A binder at this site had to cover a patch of aliphatic and aromatic side chains while also accommodating the glutamates beside it and a stretch of loop rich in basic residues. The target was a bacterial addiction module antidote protein of the HigA family, and the binder was a two-helix minibinder of 63 residues.

Target sequence: MLRTKRLPNIHPGEVLREEFMQPLGLSSYRLAKELHVTQPRVNDLVLEKRGVTADMALRLGTYFATGPEFWMNLQQAFELEEAQRAAGTSVSKIRPRDSQKAGQALRPPL

Starting binder: DEEEEEEEELSSLRRQLQIWVNMYNSFSEAAKRNGGDSPFYEERLESFMKKMEELMKEMEEAQ

Co-folded model of the target and the binder:
């Protein structure tokens, strides 16, 4: 078996497609009608070509009764993981401000 | 090399597990607000839990 690095990132469109649309038998066309948006807008999300915007999160959250944060949190997690994968070790080289101030004696108690 | 990749694989599994845990918790709270007894809510929560169990098993095997 060739080496396995990381699982594929979880796109919100995958969750929408596999956990909501497929179990309910919803097409992109039907969902677009229910959300009052264009079919390409739903289809691009389902195909993982676009992310979830706040507007789409409100619509999805209302229709599926998840609330909008369910979708925004998925989008946030996706973006952070993508950024982490792209950055490699470069972010870890940033020193937190408190570690740069270690040993500073300018914080006496009052 | 092999040790670094095993640590990255485990770290990736932990991050994905956390995403599924967050989805479960968020959806569970939404279900409570909306009456919570629809088969759809129950089926989705069960699907999320099954994903969490699968990831936990993979994490055990990766250790």
């Amino acid at each position: 078996m060739l080496r396995t690095k990381r699982l594929p990132n979880i796109h919100p469109g995958e969750v929408l497609r596999e956990e909501f649309m497929q179990p309910l038998g919803l097409s992109s066309y039907r969902l677009a009608k229910e959300l009052h948006v264009t079919q390409p807008r739903v289809n691009d999300l389902v195909l993982e070509k676009r992310g979830v915007t706040a507007d789409m999160a409100l619509r999805l959250g209302t229709y599926f009764a998840t609330g909008p944060e369910f979708w925004m949190n998925l989008q946030q997690a996706f973006e952070l993981e993508e950024a982490q994968r792209a950055a490699g070790t470069s972010v870890s080289k940033i020193r937190p401000r408190d570690s740069q101030k270690a040993g500073q004696a300018l914080r006496p108690p009052l | 090399d092999e040790e670094e990749e095993e640590e990255e694989e485990l770290s990736s599994l932990r991050r994905q597990l956390q995403i599924w845990v967050n989805m479960y918790n968020s959806f569970s709270e939404a279900a409570k607000r909306n009456g919570g007894d629809s088969p759809f809510y129950e089926e989705r929560l069960e699907s999320f839990m099954k994903k969490m169990e699968e990831l936990m098993k993979e994490m055990e095997e990766a250790q």

All structures and outcomes here were computed, and none was measured. In the starting model, the binder's first helix ran from the target's Arg6 and Leu7, past Ile10, to Phe70 and Thr66. Its second helix faced the target's Glu19, Phe20 and Leu24. Each variant was built on the best design so far and compared with it.

I19Y, in the first helix, left the binder's predicted hold on the target looser. Ile19 had rested against the target's Ile10 and Ala77, and tyrosine kept both while also reaching Leu74. The added contact brought no benefit, perhaps because a long, flat ring suited this spot less well than a compact branched chain.

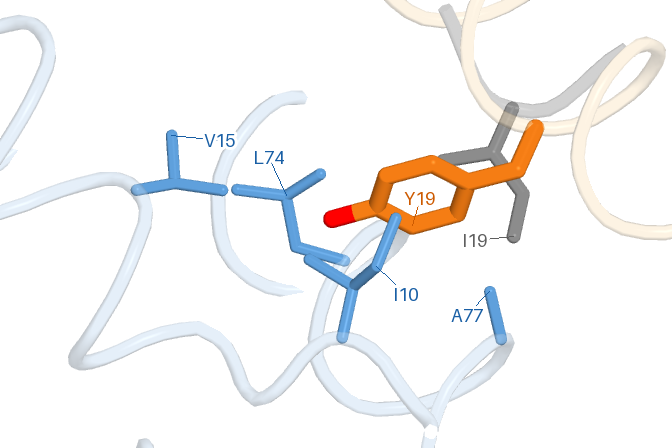
I19Y near the target's Ile10, Leu74 and Ala77, with the old side chain in gray, the new one in orange and target residues in blue. Only one of the repeated predictions is pictured each time, with dashes for its possible hydrogen bonds; the discussion ignores those that don't recur across predictions.

With R15Q + Q16V introduced, predicted binding stayed about the same. Gln15 still touched the target's Glu81 but gave up arginine's salt bridge, while also removing a positive charge from beside the target's Arg6. Val16 stayed against Leu7 and Ile10 without glutamine's hydrogen bond to the Pro8 backbone. Either those polar links mattered little, or their loss was offset.

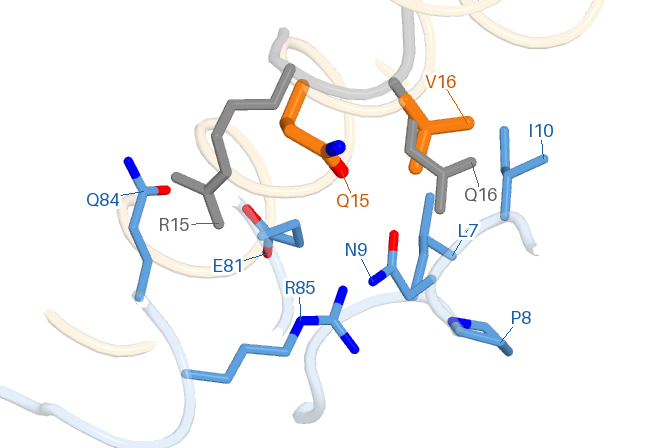
R15Q + Q16V with the target's Leu7, Pro8, Ile10 and Glu81.

For the binder carrying M23A + R33K, the modelled association was disfavored relative to the best design so far. Met23 had spanned the target's Val15, Phe70 and Leu74, whereas alanine reached only Phe70. Position 33 lost a faint contact with Thr66, and the binder's Lys51 gained a salt bridge to Glu19. The vacated hydrophobic space was the likelier cause, though the swaps were not separated.

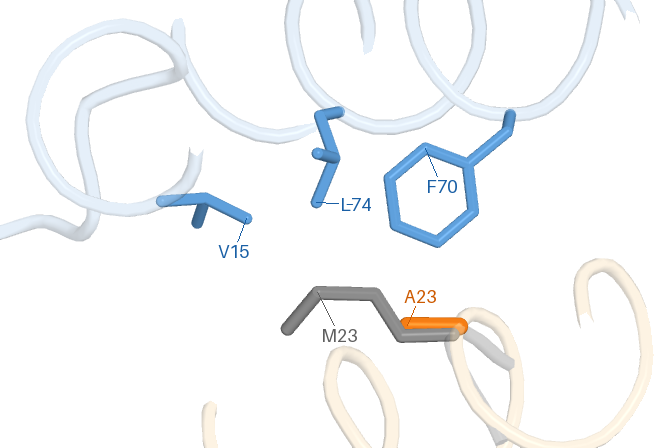
M23A with the target's Val15, Phe70 and Leu74.

M23Y + R44A left the predicted hold far looser, and the binder could not be placed reliably. The pair put a rigid ring where flexible methionine had fitted. It also removed Arg44 from the second helix, where it had formed a salt bridge and a backbone hydrogen bond with the target's Glu19 and leaned on Pro23. Either change could have been responsible.

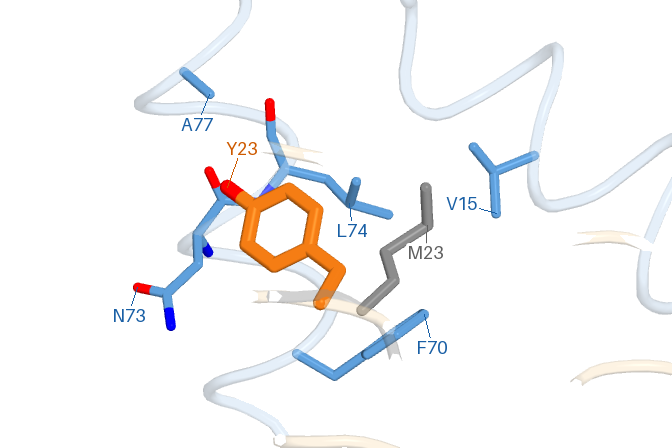
M23Y with the target's Val15, Phe70 and Leu74.

When F48L was introduced, predicted binding weakened sharply. Phe48, in the second helix, had lain against the target's Glu19 and Phe70, but leucine only grazed Glu19. A new contact between the binder's Ser26 and Phe70 did not compensate. Hydrophobicity alone was apparently insufficient here, and the ring's reach and flat face seemed to matter.

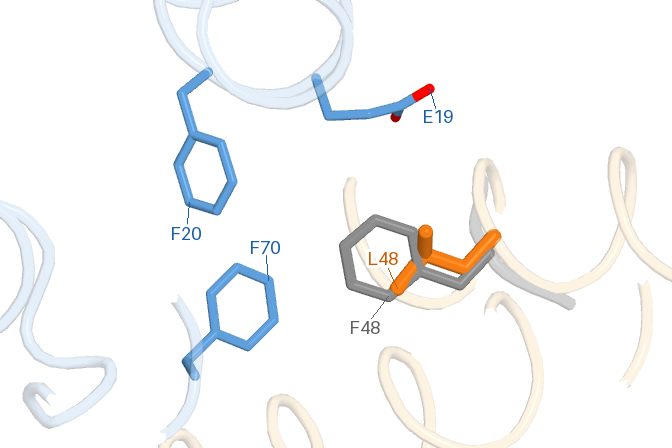
F48L with the target's Glu19, Phe20 and Phe70.

For F40Y + L55F, the computed association was less favorable than for the best design so far. Tyr40 kept the target's Leu24 and hydrogen-bonded to the Phe64 backbone, but lost phenylalanine's contact with Phe20. Phe55 pressed on Leu7, which leucine had only brushed, and the binder's Asn34 lost its hydrogen bond to the Ala65 backbone. The cost could not be assigned to either swap.

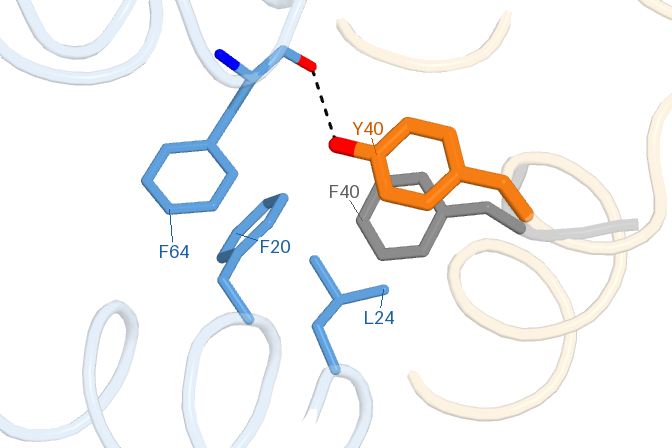
F40Y with the target's Phe20, Leu24 and Phe64.

S26I + F27R loosened the predicted hold drastically, leaving no trustworthy model of the complex. Ser26 had only skimmed the target's Phe70, while Phe27 had nestled among Phe20, Thr66 and Phe70. Placing a charge in that largely aromatic setting was the more plausible problem, although the bulkier isoleucine may have contributed.

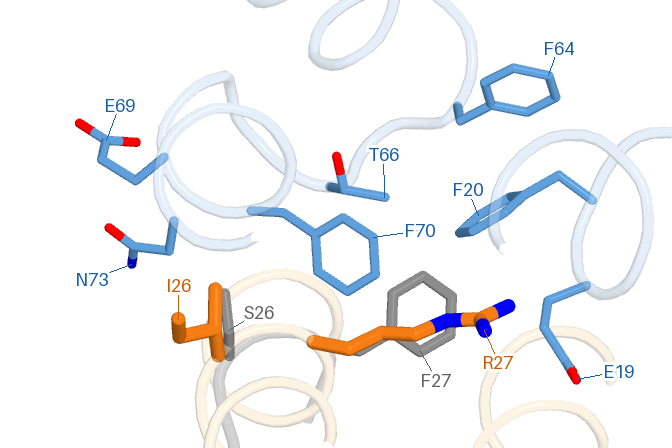
S26I + F27R with the target's Phe20, Thr66, Glu69 and Phe70.

With A30E in place, binding was expected to stay about the same. Alanine had touched the target's Thr66, and glutamate extended to Ala65 as well, while the binder's Asn34 lost its hydrogen bond to the Ala65 backbone. The position seemed open enough to accept a charge.

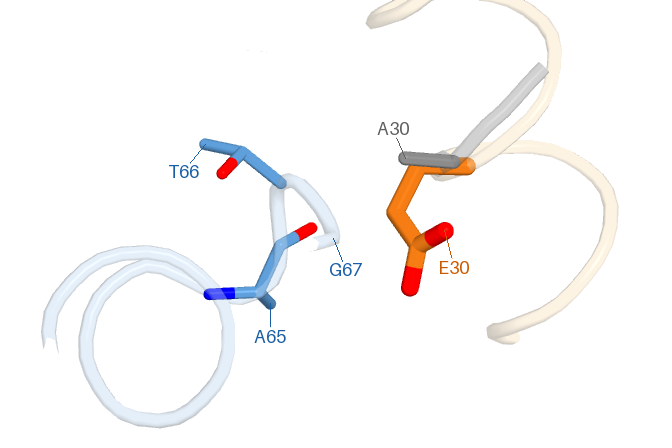
A30E beside the target's Ala65, Thr66 and Gly67.

For the binder carrying Q16S + F48H, the predicted association was strongly disfavored. Serine lost the bond to the target's Pro8 and hardly reached Leu7 and Ile10. Histidine hydrogen-bonded to Glu19 but gave up Phe70. The binder's Ser26 and Phe40 picked up contacts, yet Met23 slipped off Leu74, and Phe27 and Ala30 left Thr66. Both swaps removed nonpolar surface, and F48L had already suggested that position 48 was sensitive.

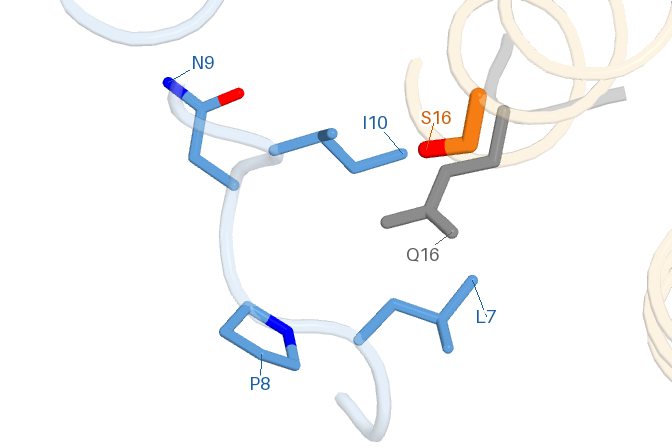
Q16S with the target's Leu7, Pro8 and Ile10.

R15A + M23K left the predicted hold much looser, with no dependable binding pose. Alanine could not make the salt bridge to the target's Glu81, but that bridge had been lost earlier without evident harm. Suspicion therefore fell more on lysine, which brought a charge to methionine's place among Val15, Phe70 and Leu74.

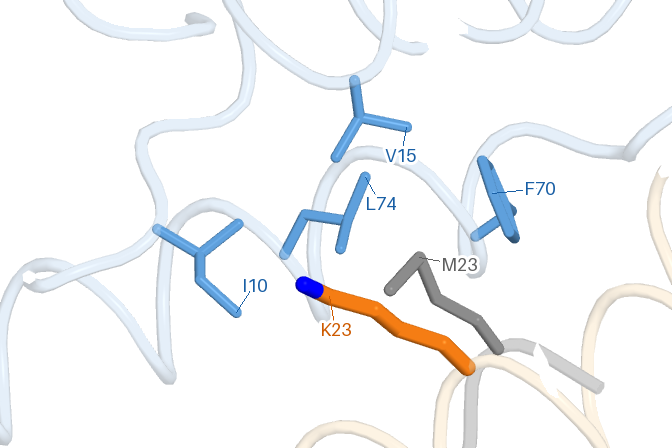
M23K with the target's Ile10, Val15, Phe70 and Leu74.

Once F40V was introduced, modelled binding weakened. Phenylalanine had covered the target's Phe20 and Leu24, whereas valine made no lasting contact. It was probably too short to reach this hydrophobic patch from the second helix.

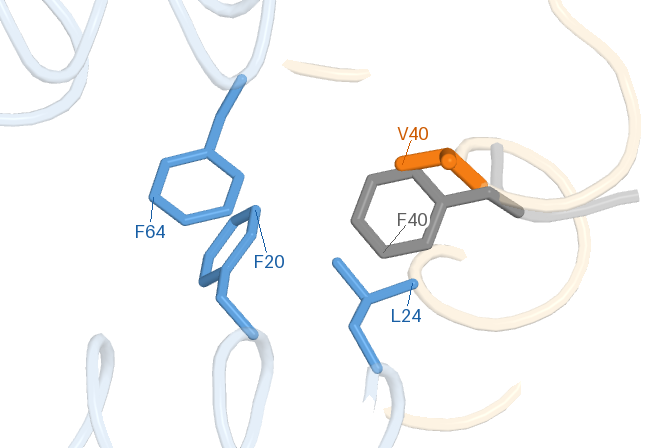
F40V with the target's Phe20, Leu24 and Phe64.

For L55W, the computed association fell far below that of the best design so far. Leucine had just brushed the target's Leu7. Tryptophan lay against both Leu7 and Ile10, while the binder's Gln16 lost its contact with Leu7. The ring may have intruded on surface already served by the first helix, and the earlier variant containing L55F was consistent with bulk being unhelpful here.

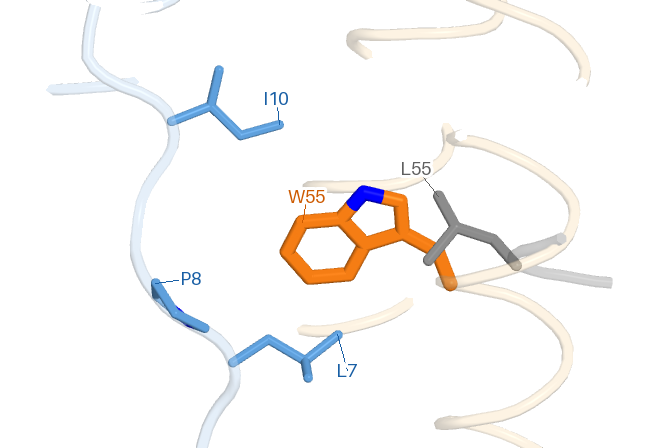
L55W with the target's Leu7, Pro8 and Ile10.

E9L + S26T made the predicted hold tighter, and this variant became the best design so far. Glu9 had been in marginal contact with the target's Thr4 and Lys5, whereas Leu9 formed a backbone-to-backbone hydrogen bond with Lys5. That bond involved no side chain, so leucine may have acted through local geometry. Thr26, with its extra methyl group, settled against Phe70. The binder's Tyr41 came to rest on Ala65, and Asn34 lost its bond there. The gain belonged to the pair, and both swaps were carried forward.

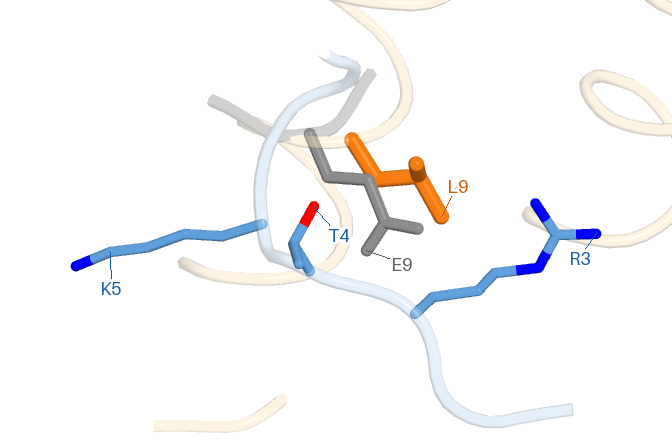
E9L beside the target's Arg3, Thr4 and Lys5.

When E8K + K51Q was added to this new design, predicted binding weakened greatly. Glu8 had lain against the target's Lys5, and Lys51 had lightly touched Glu19, but neither replacement held a contact. The binder's Ser12 lost its hydrogen bond to the Leu7 backbone, and Ala30 and Tyr41 left Thr66 and Ala65, though Phe40 gained Pro23. Reversing a charge beside the basic loop, while removing one near Glu19, may have shifted the whole binder.

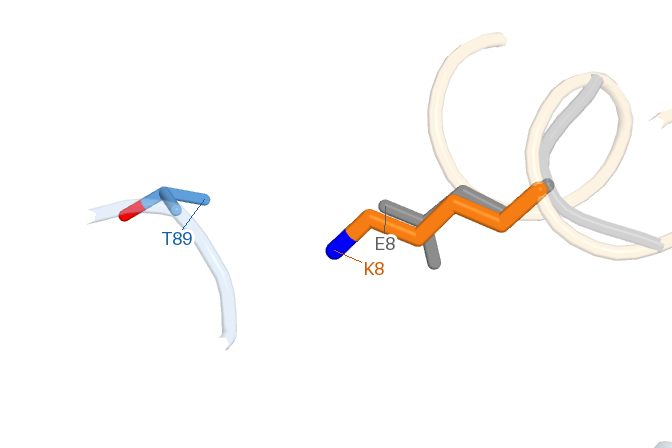
E8K with the target's Thr89, shown with the old binder superimposed on the new pose.

For the binder carrying E46A, the modelled association was on par with the best design so far. Neither glutamate nor alanine at this second-helix position engaged the target, which probably explained the indifference. The swap was not kept.

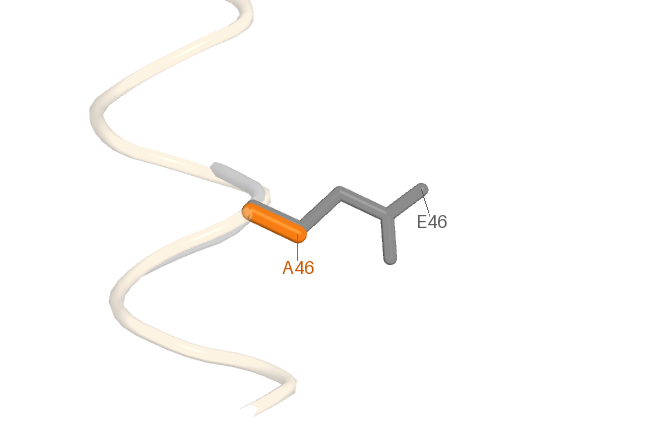
E46A, with no target residue near enough to be drawn.

E8Q + R44L left the predicted hold looser. Gln8 only grazed the target's Arg6, where glutamate had lain against Lys5. Leu44 touched Glu19 and Phe20, but lost Pro23 along with arginine's salt bridge and backbone hydrogen bond to Glu19. Nonpolar contact seemed a poor substitute for these charged residues, although their separate roles remained unresolved.

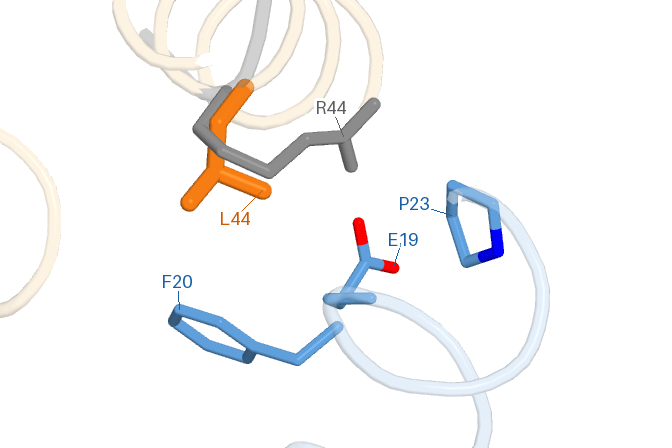
R44L with the target's Glu19, Phe20 and Pro23.

With Y41L introduced, predicted binding improved, and the swap was carried forward. Tyr41, in the second helix, had rested on the target's Ala65, while leucine made no persistent contact. The binder's Phe48 also lost a contact with Phe20. These changes did not explain the gain.

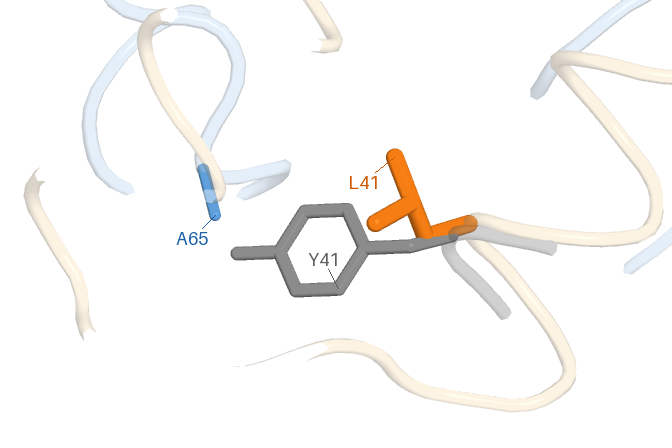
Y41L near the target's Ala65.

For A30Q, the computed association matched that of the best design so far, now containing Leu41. Glutamine kept alanine's contact with the target's Thr66 and added Gly67. As with glutamate, extra reach along this loop made little difference, and alanine stayed.

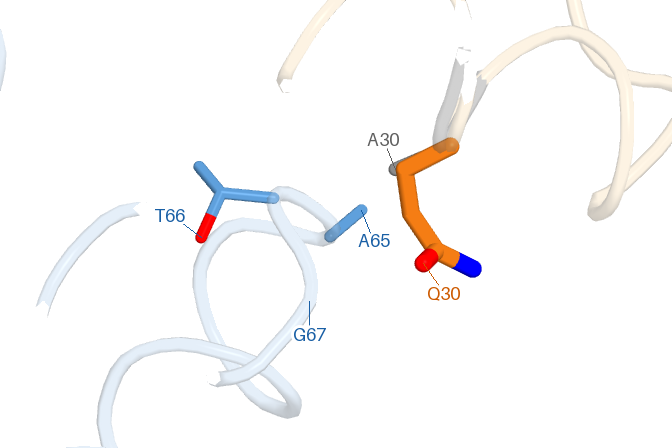
A30Q beside the target's Ala65, Thr66 and Gly67.

I19A loosened the predicted hold. Alanine lost the target's Ala77 and scarcely reached Ile10, both of which isoleucine had covered. Taken with I19Y, this suggested that the position needed a medium-sized hydrophobic side chain.

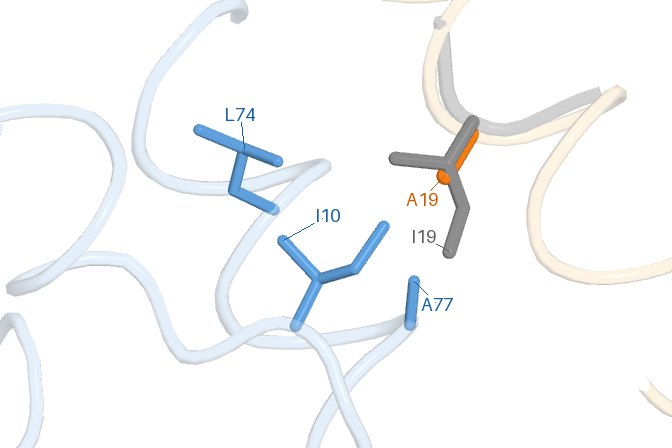
I19A with the target's Ile10, Leu74 and Ala77.

The best design overall carried E9L + S26T + Y41L. It was predicted to bind far better than the starting design, and its interface was modelled with confidence.

Final binder: DEEEEEEELLSSLRRQLQIWVNMYNTFSEAAKRNGGDSPFLEERLESFMKKMEELMKEMEEAQ

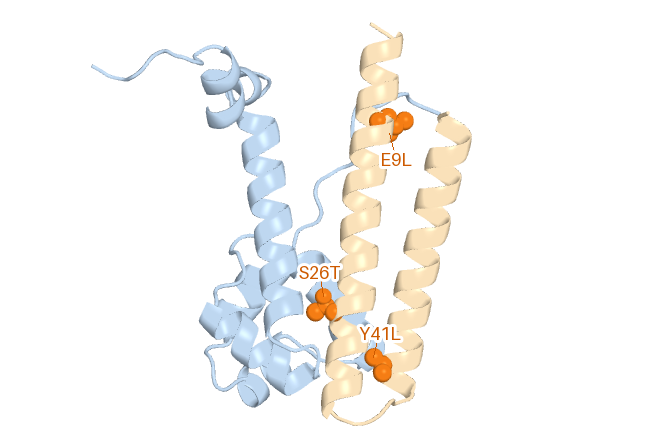
The final complex, with the target in pale blue, the binder in pale orange and the side chains changed from the start as orange spheres.

The predictions favored a closely fitted hydrophobic core. Single swaps supported the binder's Ile19 against the target's Ile10 and Ala77, Phe40 over Phe20 and Leu24, and especially Phe48 against Glu19 and Phe70. Paired swaps pointed, less directly, to flexible Met23 among Val15, Phe70 and Leu74, and to aromatic Phe27 between Phe20 and Phe70. The binder's Leu13 and Trp20 also lined the interface but were never varied.

Around that core, the predictions favored keeping the binder's Glu8 beside the basic loop and Arg44 at the target's Glu19, both on paired evidence. They also favored Leu9 together with Thr26, and leucine over tyrosine at position 41. Binder positions 30 and 46 tolerated the swaps tried, as did 15 and 16 with glutamine and valine. The changes to avoid were shrinking the core side chains, putting charge at 23 or 27, and adding large rings at 19 or 55, where extra contact with the target came with weaker predicted binding.